The target is the endonuclease subunit of the RuvABC resolvasome from Bradyrhizobium, an enzyme that cuts Holliday junctions. The site combines an exposed strand edge, a neighboring helix face and nearby loops.

Target sequence: MGILTIDIGTTTGWCMRANGATVSGSLDLSGDRHEGAGMRFVRFRAWLYEMHEKCPITGVFYEDVQAHKGHYAGQVYAGLRAVLMTFCELHNIPYAGVGVQKIKKFVTGKGNAGKGAVIAAVRKFGFSPADDNEADAIALLLYIEDGPLAAALL

Starting minibinder, 64 residues: MSLEEQLEKAIEKAFTDPEGLKLIEEVIEKIAEEKGNSIKIYLKDFKREYLPEILILVDFLINQ

Folding the sequences together gives this model.
């Protein structure tokens, strides 16, 4: 049984809670000038399938981002999100987006907290993310497991 | 001793000693760094009977 949390982007942060273990990291989905523009979606799809095959995913949560720095970043996010949602639908995995402000407010106390504050907060919970993308994915996991949604479901 | 051998020893230790779980965390991070992958594993309060299953996932992640 595994819960996967994802901060979707060109560098995708991810976190998996399975059977009491937590595994986290980042996945480089940047484009290569020698591959087609759609190869990042192929690689993300393949990664999701391998994760699920190795450790069955029973729920997916992603960071719901409404604004991006540029048009291209928004297109990449939307495309990768579509890949994720398609994967979940095909495997009958429940999924939901979670607003960035709710995550930040839970882990730091401030809905508009900066990247450094999120990383610091995640470290206080006992994790050591290598970058802000990984930290955001861990923060999302903490929100899902210990936040308002968990309390409502009890 | 190679990182792979260190991992094997840490796994063996984990079946009898919780310190083995901490060693697994440390060695996996080192192997991932050596291979250029960004992954970390946290096994605090982890139930050892699930160790074979989680190591299958970690093996994929380390070698992707």
């Amino acid at each position: 049984m595994g819960i996967l949390t994802i901060d979707i982007g060109t560098t995708t942060g991810w976190c998996m809670r399975a059977n009491g273990a937590t595994v986290s990291g980042s996945l480089d989905l940047s484009g290569d000038r020698h591959e087609g523009a759609g190869m990042r979606f192929v690689r993300f799809r393949a990664w999701l399938y391998e994760m699920h095959e190795k450790c069955p995913i029973t729920g997916v949560f992603y960071e719901d981002v409404q604004a991006h720095k540029g048009h291209y970043a928004g297109q990449v996010y939307a495309g990768l999100r579509a890949v994720l949602m398609t994967f979940c639908e095909l495997h009958n995995i429940p999924y939901a987006g979670v607003g960035v402000q709710k995550i930040k407010k839970f882990v730091t106390g401030k809905g508009n907290a900066g990247k450094g504050a999120v990383i610091a907060a995640v470290r206080k919970f006992g994790f050591s993310p290598a970058d802000d993308n990984e930290a955001d994915a861990i923060a999302l996991l903490l929100y899902i497991e210990d936040g308002p949604l968990a309390a409502a479901l009890l | 001793m190679s990182l792979e051998e260190q991992l094997e020893k840490a796994i063996e230790k984990a079946f009898t000693d919780p310190e083995g779980l901490k060693l697994i965390e440390e060695v996996i991070e080192k192997i991932a760094e050596e291979k250029g992958n960004s992954i970390k594993i946290y096994l605090k309060d982890f139930k050892r009977e699930y160790l074979p299953e989680i190591l299958i996932l970690v093996d994929f992640l380390i070698n992707q």

Every structure and every conclusion about binding here comes from computation, not measurement.

In the starting model, binder S38, K40 and Y42 pair through their backbones with target S26, S24 and T22. The binder's third helix lays L57, F60 and L61 against a largely nonpolar patch around target W14, W47 and M51. Substitutions always refer to the binder, and each candidate is built from and compared with the best design so far.

## Candidate 1

I39L+Y42F+F46Q is strongly disfavored by the calculation, and no reliable pose emerges. Previously, binder I39 rested on target W14, Y42 hydrogen-bonded to target S128, and F46 covered target N19 to A21. Losing the tyrosine hydroxyl or the ring at 46 could matter, but the effects cannot be separated.

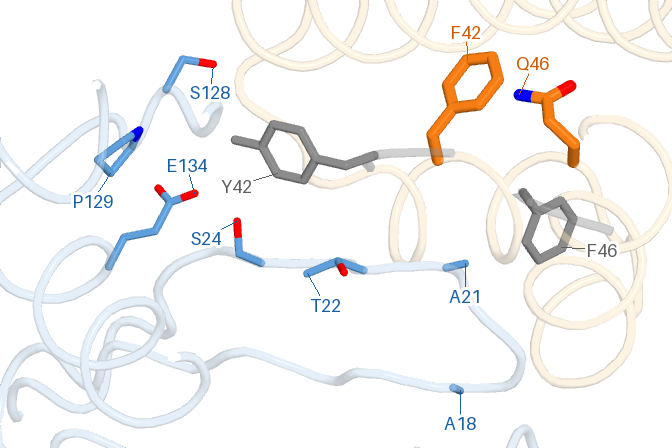
Y42F and F46Q overlaid on the earlier pose near target A21, T22 and S128, with old side chains gray, new ones orange and target residues blue. Throughout, dashed lines are the polar contacts of just the one model drawn; some don't hold up in repeat predictions, and the text doesn't count them.

## Candidate 2

K44E alone is heavily disfavored, leaving the binder's placement uncertain. Binder K44 sits in a loop and only grazes target G20, so its contacts do not explain the result.

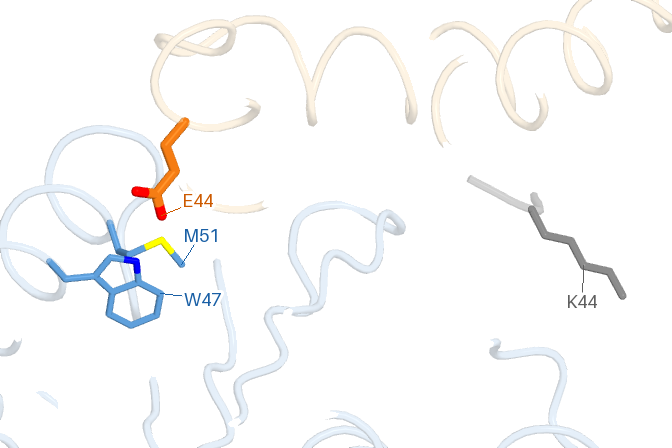
K44E overlaid on the earlier pose, with target W47 and M51.

## Candidate 3

The calculation strongly disfavors K40R+I41E+Y42M and finds no dependable pose. All lie in the binder's pairing strand. Glutamate puts a charge where I41 met the nonpolar target V23, and methionine removes the ring that lay on target T22 and F127. Either could be costly.

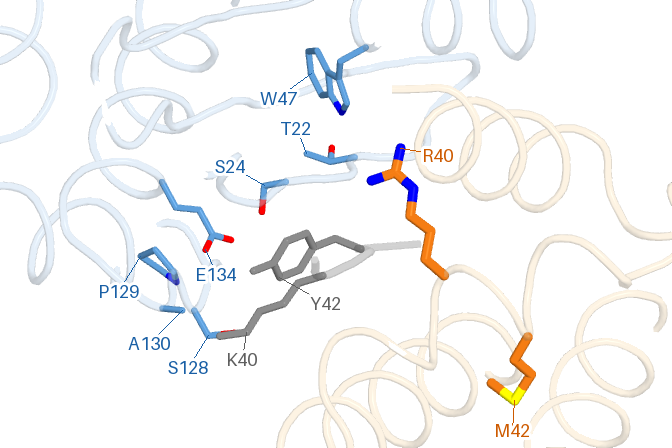
Y42M and K40R overlaid on the earlier pose, near target T22, S24 and S128.

## Candidate 4

I39V+Y42I is also disfavored by a wide margin, with no trustworthy pose. Both new residues generally suit strands, but valine has less reach toward target W14, and isoleucine lacks the ring and hydroxyl that Y42 offered target F127 and S128. Strand propensity is apparently not enough.

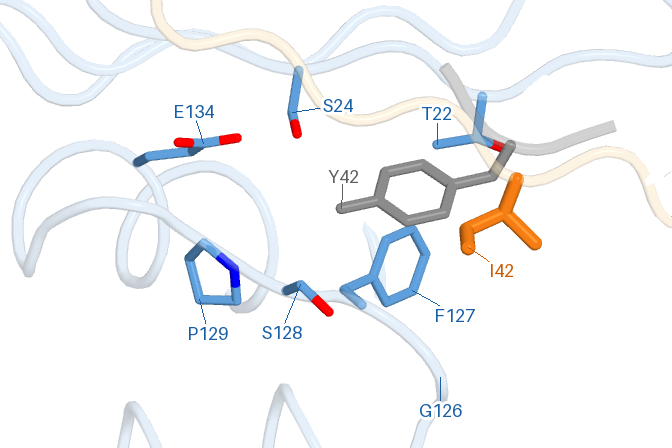
Y42I with target T22, F127 and S128.

## Candidate 5

Y50H is essentially neutral in the calculation. Histidine leans on target N19 as tyrosine did, suggesting that either polar ring suits this contact. The starting design remains the best so far.

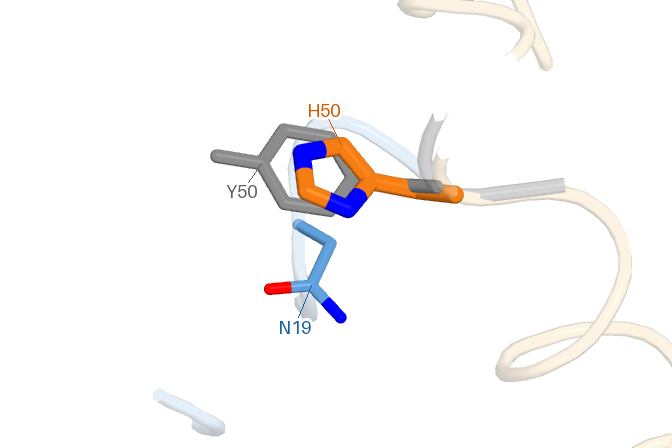
Y50H beside target N19.

## Candidate 6

K44D+L57W+F60W is disfavored. Binder W57 reaches target M16 and V23 but leaves K54, while W60 loses the contact F60 had with target W47. Binder F46 also lets go of target N19 and A21, and D44 still only brushes target G20. The tryptophans may be too bulky together, though neither is tested alone.

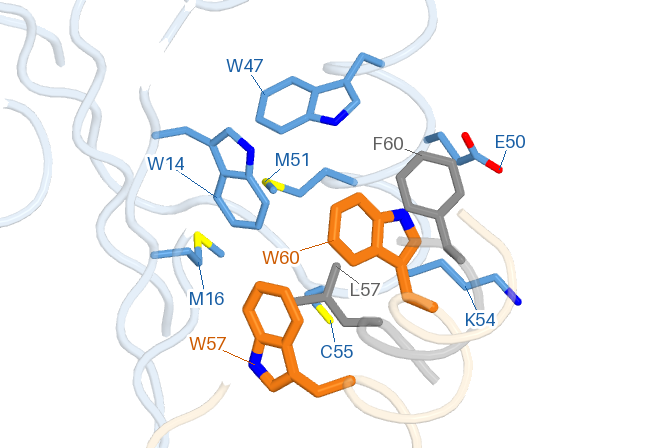
F60W and L57W among target M16, W47, M51 and K54.

## Candidate 7

I28E+Y50H is favored by the calculation and becomes the best design so far. Binder H50 stays on target N19, while position 28, in the second helix, has no lasting target contact before or after. Since Y50H alone was neutral, I28E probably makes the difference, alone or in combination.

The contacts do not show why. Binder I39 even loses its packing on target W14, and K40 and Y42 each lose an interaction with target S128.

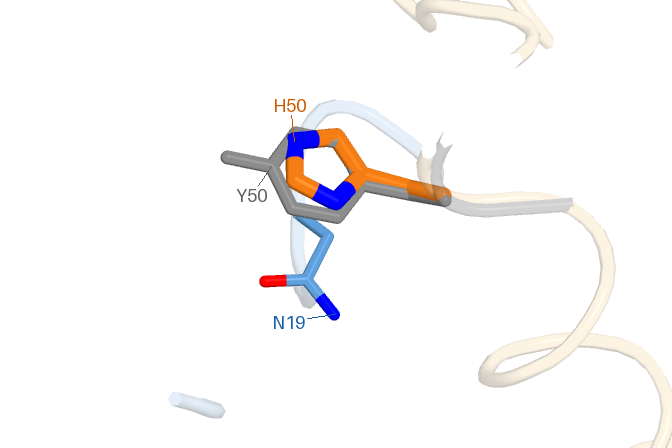
Y50H next to target N19.

## Candidate 8

F60P is sharply disfavored, and the model cannot place the binder with confidence. Binder F60 lay across target W47, E50, M51 and K54. Proline removes that broad surface and lacks the backbone NH a helix needs, so both packing and fold may suffer.

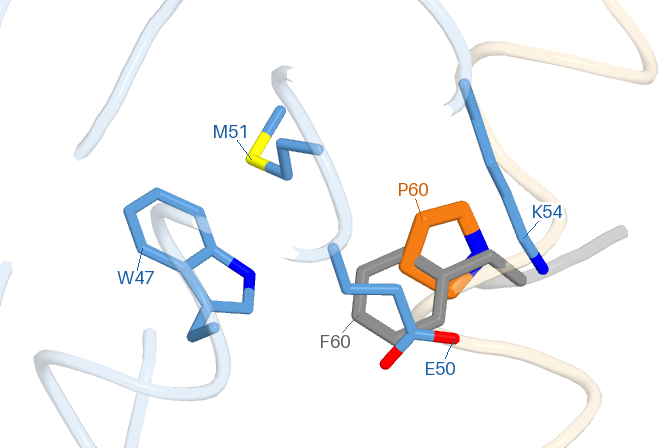
F60P facing target W47, E50, M51 and K54.

## Candidate 9

The calculation favors N37F+K44D+I56T, and all three substitutions are carried forward. Binder F37 now grazes target S26, D44 remains at the fringe of target G20, and T56 keeps the contact isoleucine had with target K54.

Nearby, binder S38 gains packing on target G25 and another hydrogen bond to S26, while binder D45 pairs with the backbone of target G20. Firmer pairing at both ends of the strand may explain the gain, though no single substitution can be credited. Aspartate's presence at 44 also suggests that K44E's penalty was not simply negative charge.

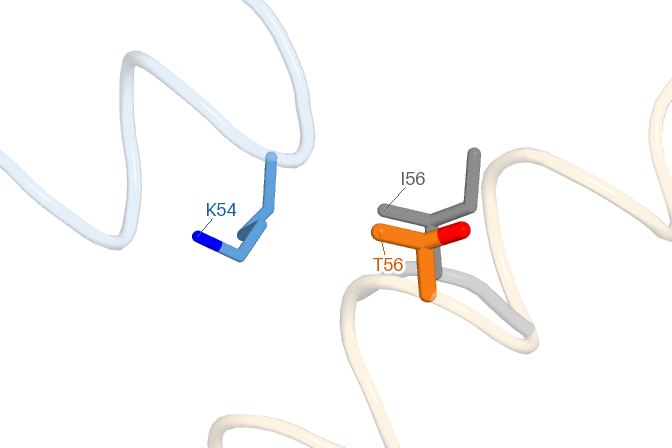
I56T against target K54.

## Candidate 10

S38V+I39E+K47R is strongly disfavored and yields no credible pose. Binder I39 and K47 had only glancing contacts, but S38 sat against target G25 and hydrogen-bonded to target S26 and E134. Valine has no hydroxyl to offer E134, one plausible cause among these changes.

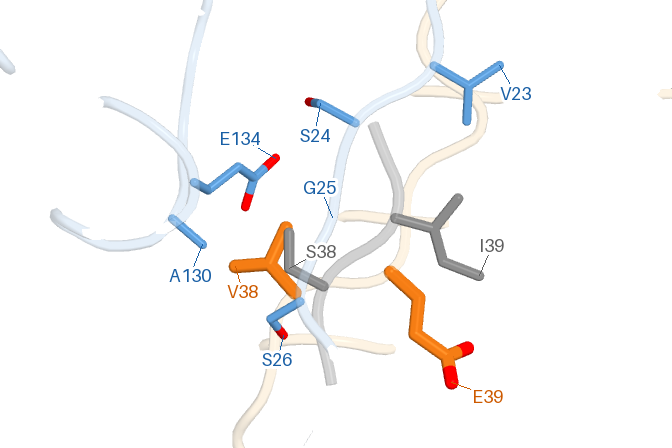
S38V and I39E overlaid on the earlier pose, near target G25, S26 and E134.

## Candidate 11

With E53R+L57F+L61R, the candidate is heavily disfavored and its pose is unresolved. Binder E53 had hydrogen-bonded to target N19, L57 lay on target M51 and K54, and L61 nestled among target W14, W47 and M51. Arginine in that last, nonpolar setting looks costly, but the blame cannot be assigned.

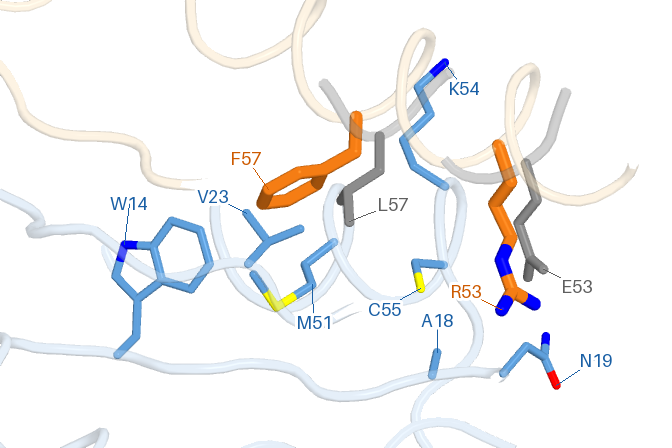
L57F and E53R near target N19, M51, K54 and C55.

## Candidate 12

E53K is disfavored by the calculation. Glutamate hydrogen-bonded to target N19 and rested on C55, whereas lysine only skims target K54 and P56. A new hydrogen bond from binder H50 to the backbone of target N19 does not compensate. A positive charge near target K54 may be unwelcome.

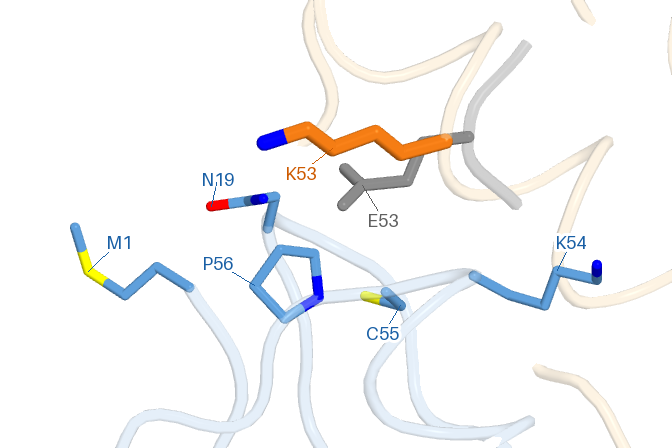
E53K with target N19, K54, C55 and P56.

## Candidate 13

S38N+D45Q+F60A is disfavored by a large margin, without a reliable pose. Alanine should preserve the binder's helix, but cannot cover target W47 and M51 as F60 did. The other substitutions alter residues that paired with target S26 and G20, so several anchors may be disturbed together.

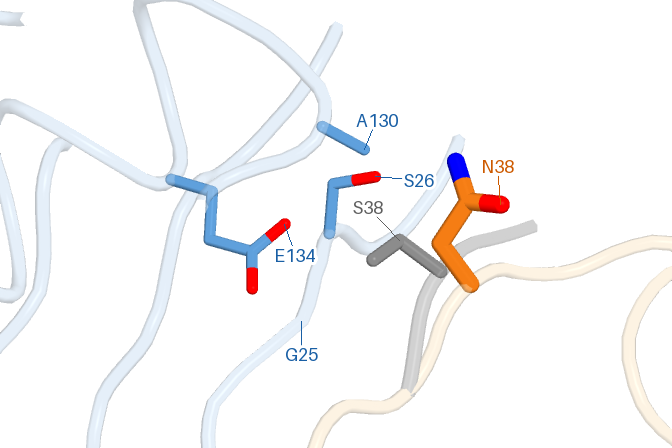
S38N near target G25, S26, A130 and E134.

## Candidate 14

The calculation strongly disfavors S38K+D45Q+F46N. Binder K38 touches target A130 instead of bonding to S26 and E134. Binder Q45 and N46 lose the backbone bonds to target G20 and make no lasting contacts, and K40 loses its bond to target S128. Other binder residues settle against target G20, but that packing seems a poor exchange for the hydrogen bonds.

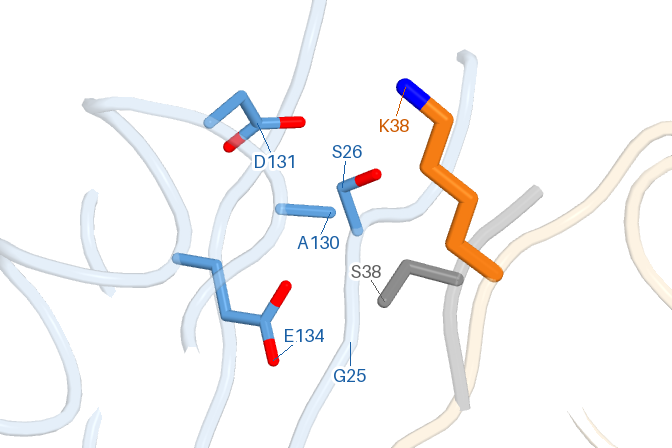
S38K with target S26, A130, D131 and E134.

## Candidate 15

I39Y+F60Q is strongly disfavored, with no convincing placement. Binder I39 only brushed target V23 to G25, and tyrosine adds bulk there. Glutamine replaces the ring that covered target W47 and M51 with a flexible polar group. The result fits a need for phenylalanine at 60, without isolating it.

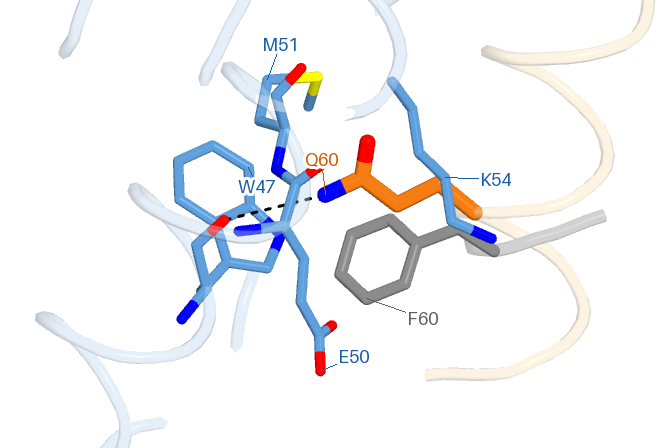
F60Q opposite target W47, E50, M51 and K54.

## Candidate 16

L43Y+E53F+L57M is heavily disfavored by the calculation. Binder Y43 loses leucine's faint contact with target G20 and A21, F53 gives up the hydrogen bond to target N19, and M57 adds contacts with target V23 and C55.

The strand also slips by two residues: binder S38 now pairs with target S24, and K40 with T22. Backbone bonds can form in more than one register, and this one appears less suitable.

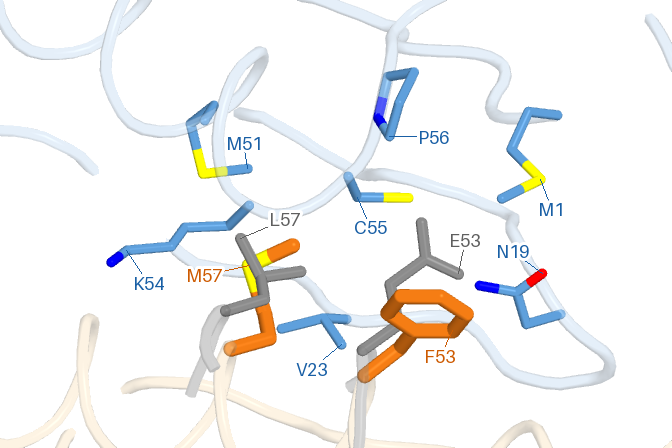
L57M and E53F near target N19, V23, M51 and K54.

## Candidate 17

I54F is favored and becomes the best design so far. In the binder's third helix, isoleucine touched target A21, while phenylalanine spans A21 and V23. The larger ring probably covers this nonpolar side of the target strand more fully. Binder E53 loses its contacts with target N19 and C55, so these appear dispensable here.

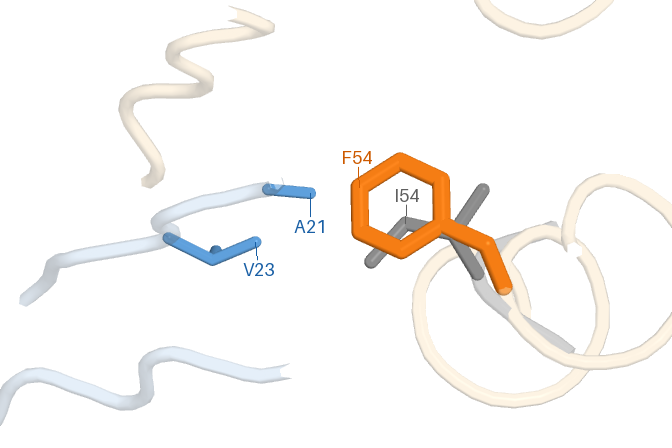
I54F against target A21 and V23.

## Candidate 18

On its own, Y42L is strongly disfavored. Binder Y42 paired with target T22, packed on T22 and F127, and hydrogen-bonded to the backbone of S128. Leucine pairs with target G20 instead, and the strand slips as in candidate 16. Tyrosine's ring and hydroxyl therefore seem to help fix the register, consistent with the poor showing of candidates carrying phenylalanine, methionine or isoleucine here.

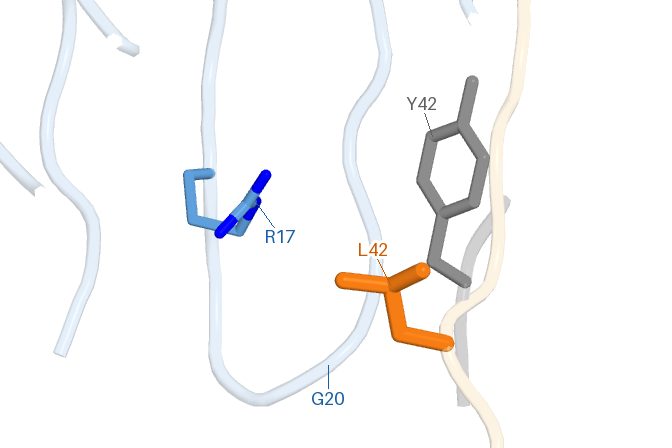
Y42L with the old binder overlaid on the new pose, near target R17 and G20.

## Candidate 19

E33K+L57F+I62V is favored by the calculation and is kept. Binder F57 retains leucine's contacts with target M51, K54 and C55 and adds V23, while positions 33 and 62 make no lasting target contact. Binder T56 regains target K54, although F46 loses packing on target G20 and L61 leaves M51.

The added ring is a plausible source of the gain, but it is not isolated. L57F also appeared in candidate 11, so its companions or surroundings evidently matter.

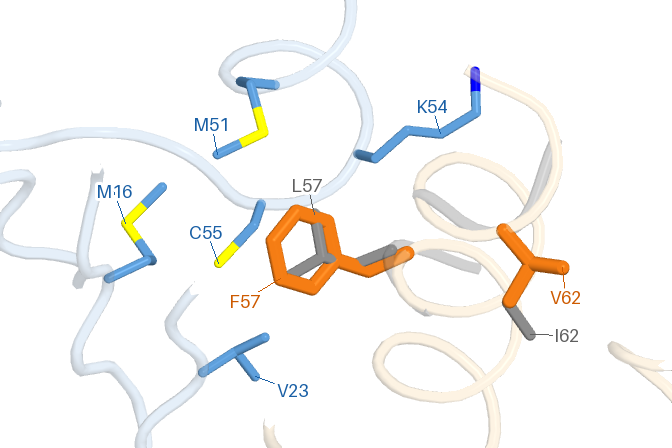
L57F and I62V, with target V23, M51, K54 and C55.

## What the predictions favor

Candidate 19 is the best design overall, strongly favored over the start and with a confidently predicted interface. It carries I28E+E33K+N37F+K44D+Y50H+I54F+I56T+L57F+I62V.

Final sequence: MSLEEQLEKAIEKAFTDPEGLKLIEEVEEKIAKEKGFSIKIYLDDFKREHLPEFLTFVDFLVNQ

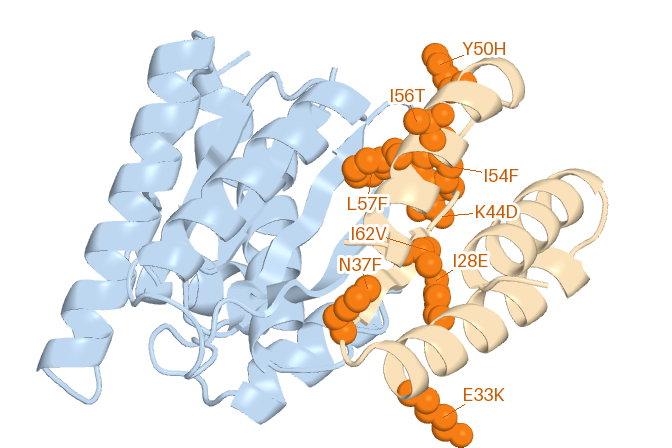
The final complex, with the target pale blue, the binder pale orange and side chains that differ from the start as orange spheres.

The predictions favor a binder strand held in one register, with positions 38, 40 and 42 paired to target S26, S24 and T22, and the loop at 45 and 46 bonded to target G20. Tyrosine at 42 has the clearest support, packing on target F127 and bonding to S128. A small serine at 38 reaches target E134, though its replacements were only tried alongside other changes.

Beside the strand, the models favor nonpolar coverage: binder I41 on target V23, F46 on A21, F54 on A21 and V23, F57 between V23 and M51, F60 across W47 and M51, and L61 on W14. At the rim, binder position 50 accepts histidine or tyrosine against target N19, and binder Q64 hydrogen-bonds to target S26 and W47.

The single substitutions to avoid are K44E, Y42L, E53K and F60P. Combined substitutions also caution, less directly, against charges at 41 or 61, small or polar residues at 60, polar residues at 46, and tryptophans at both 57 and 60.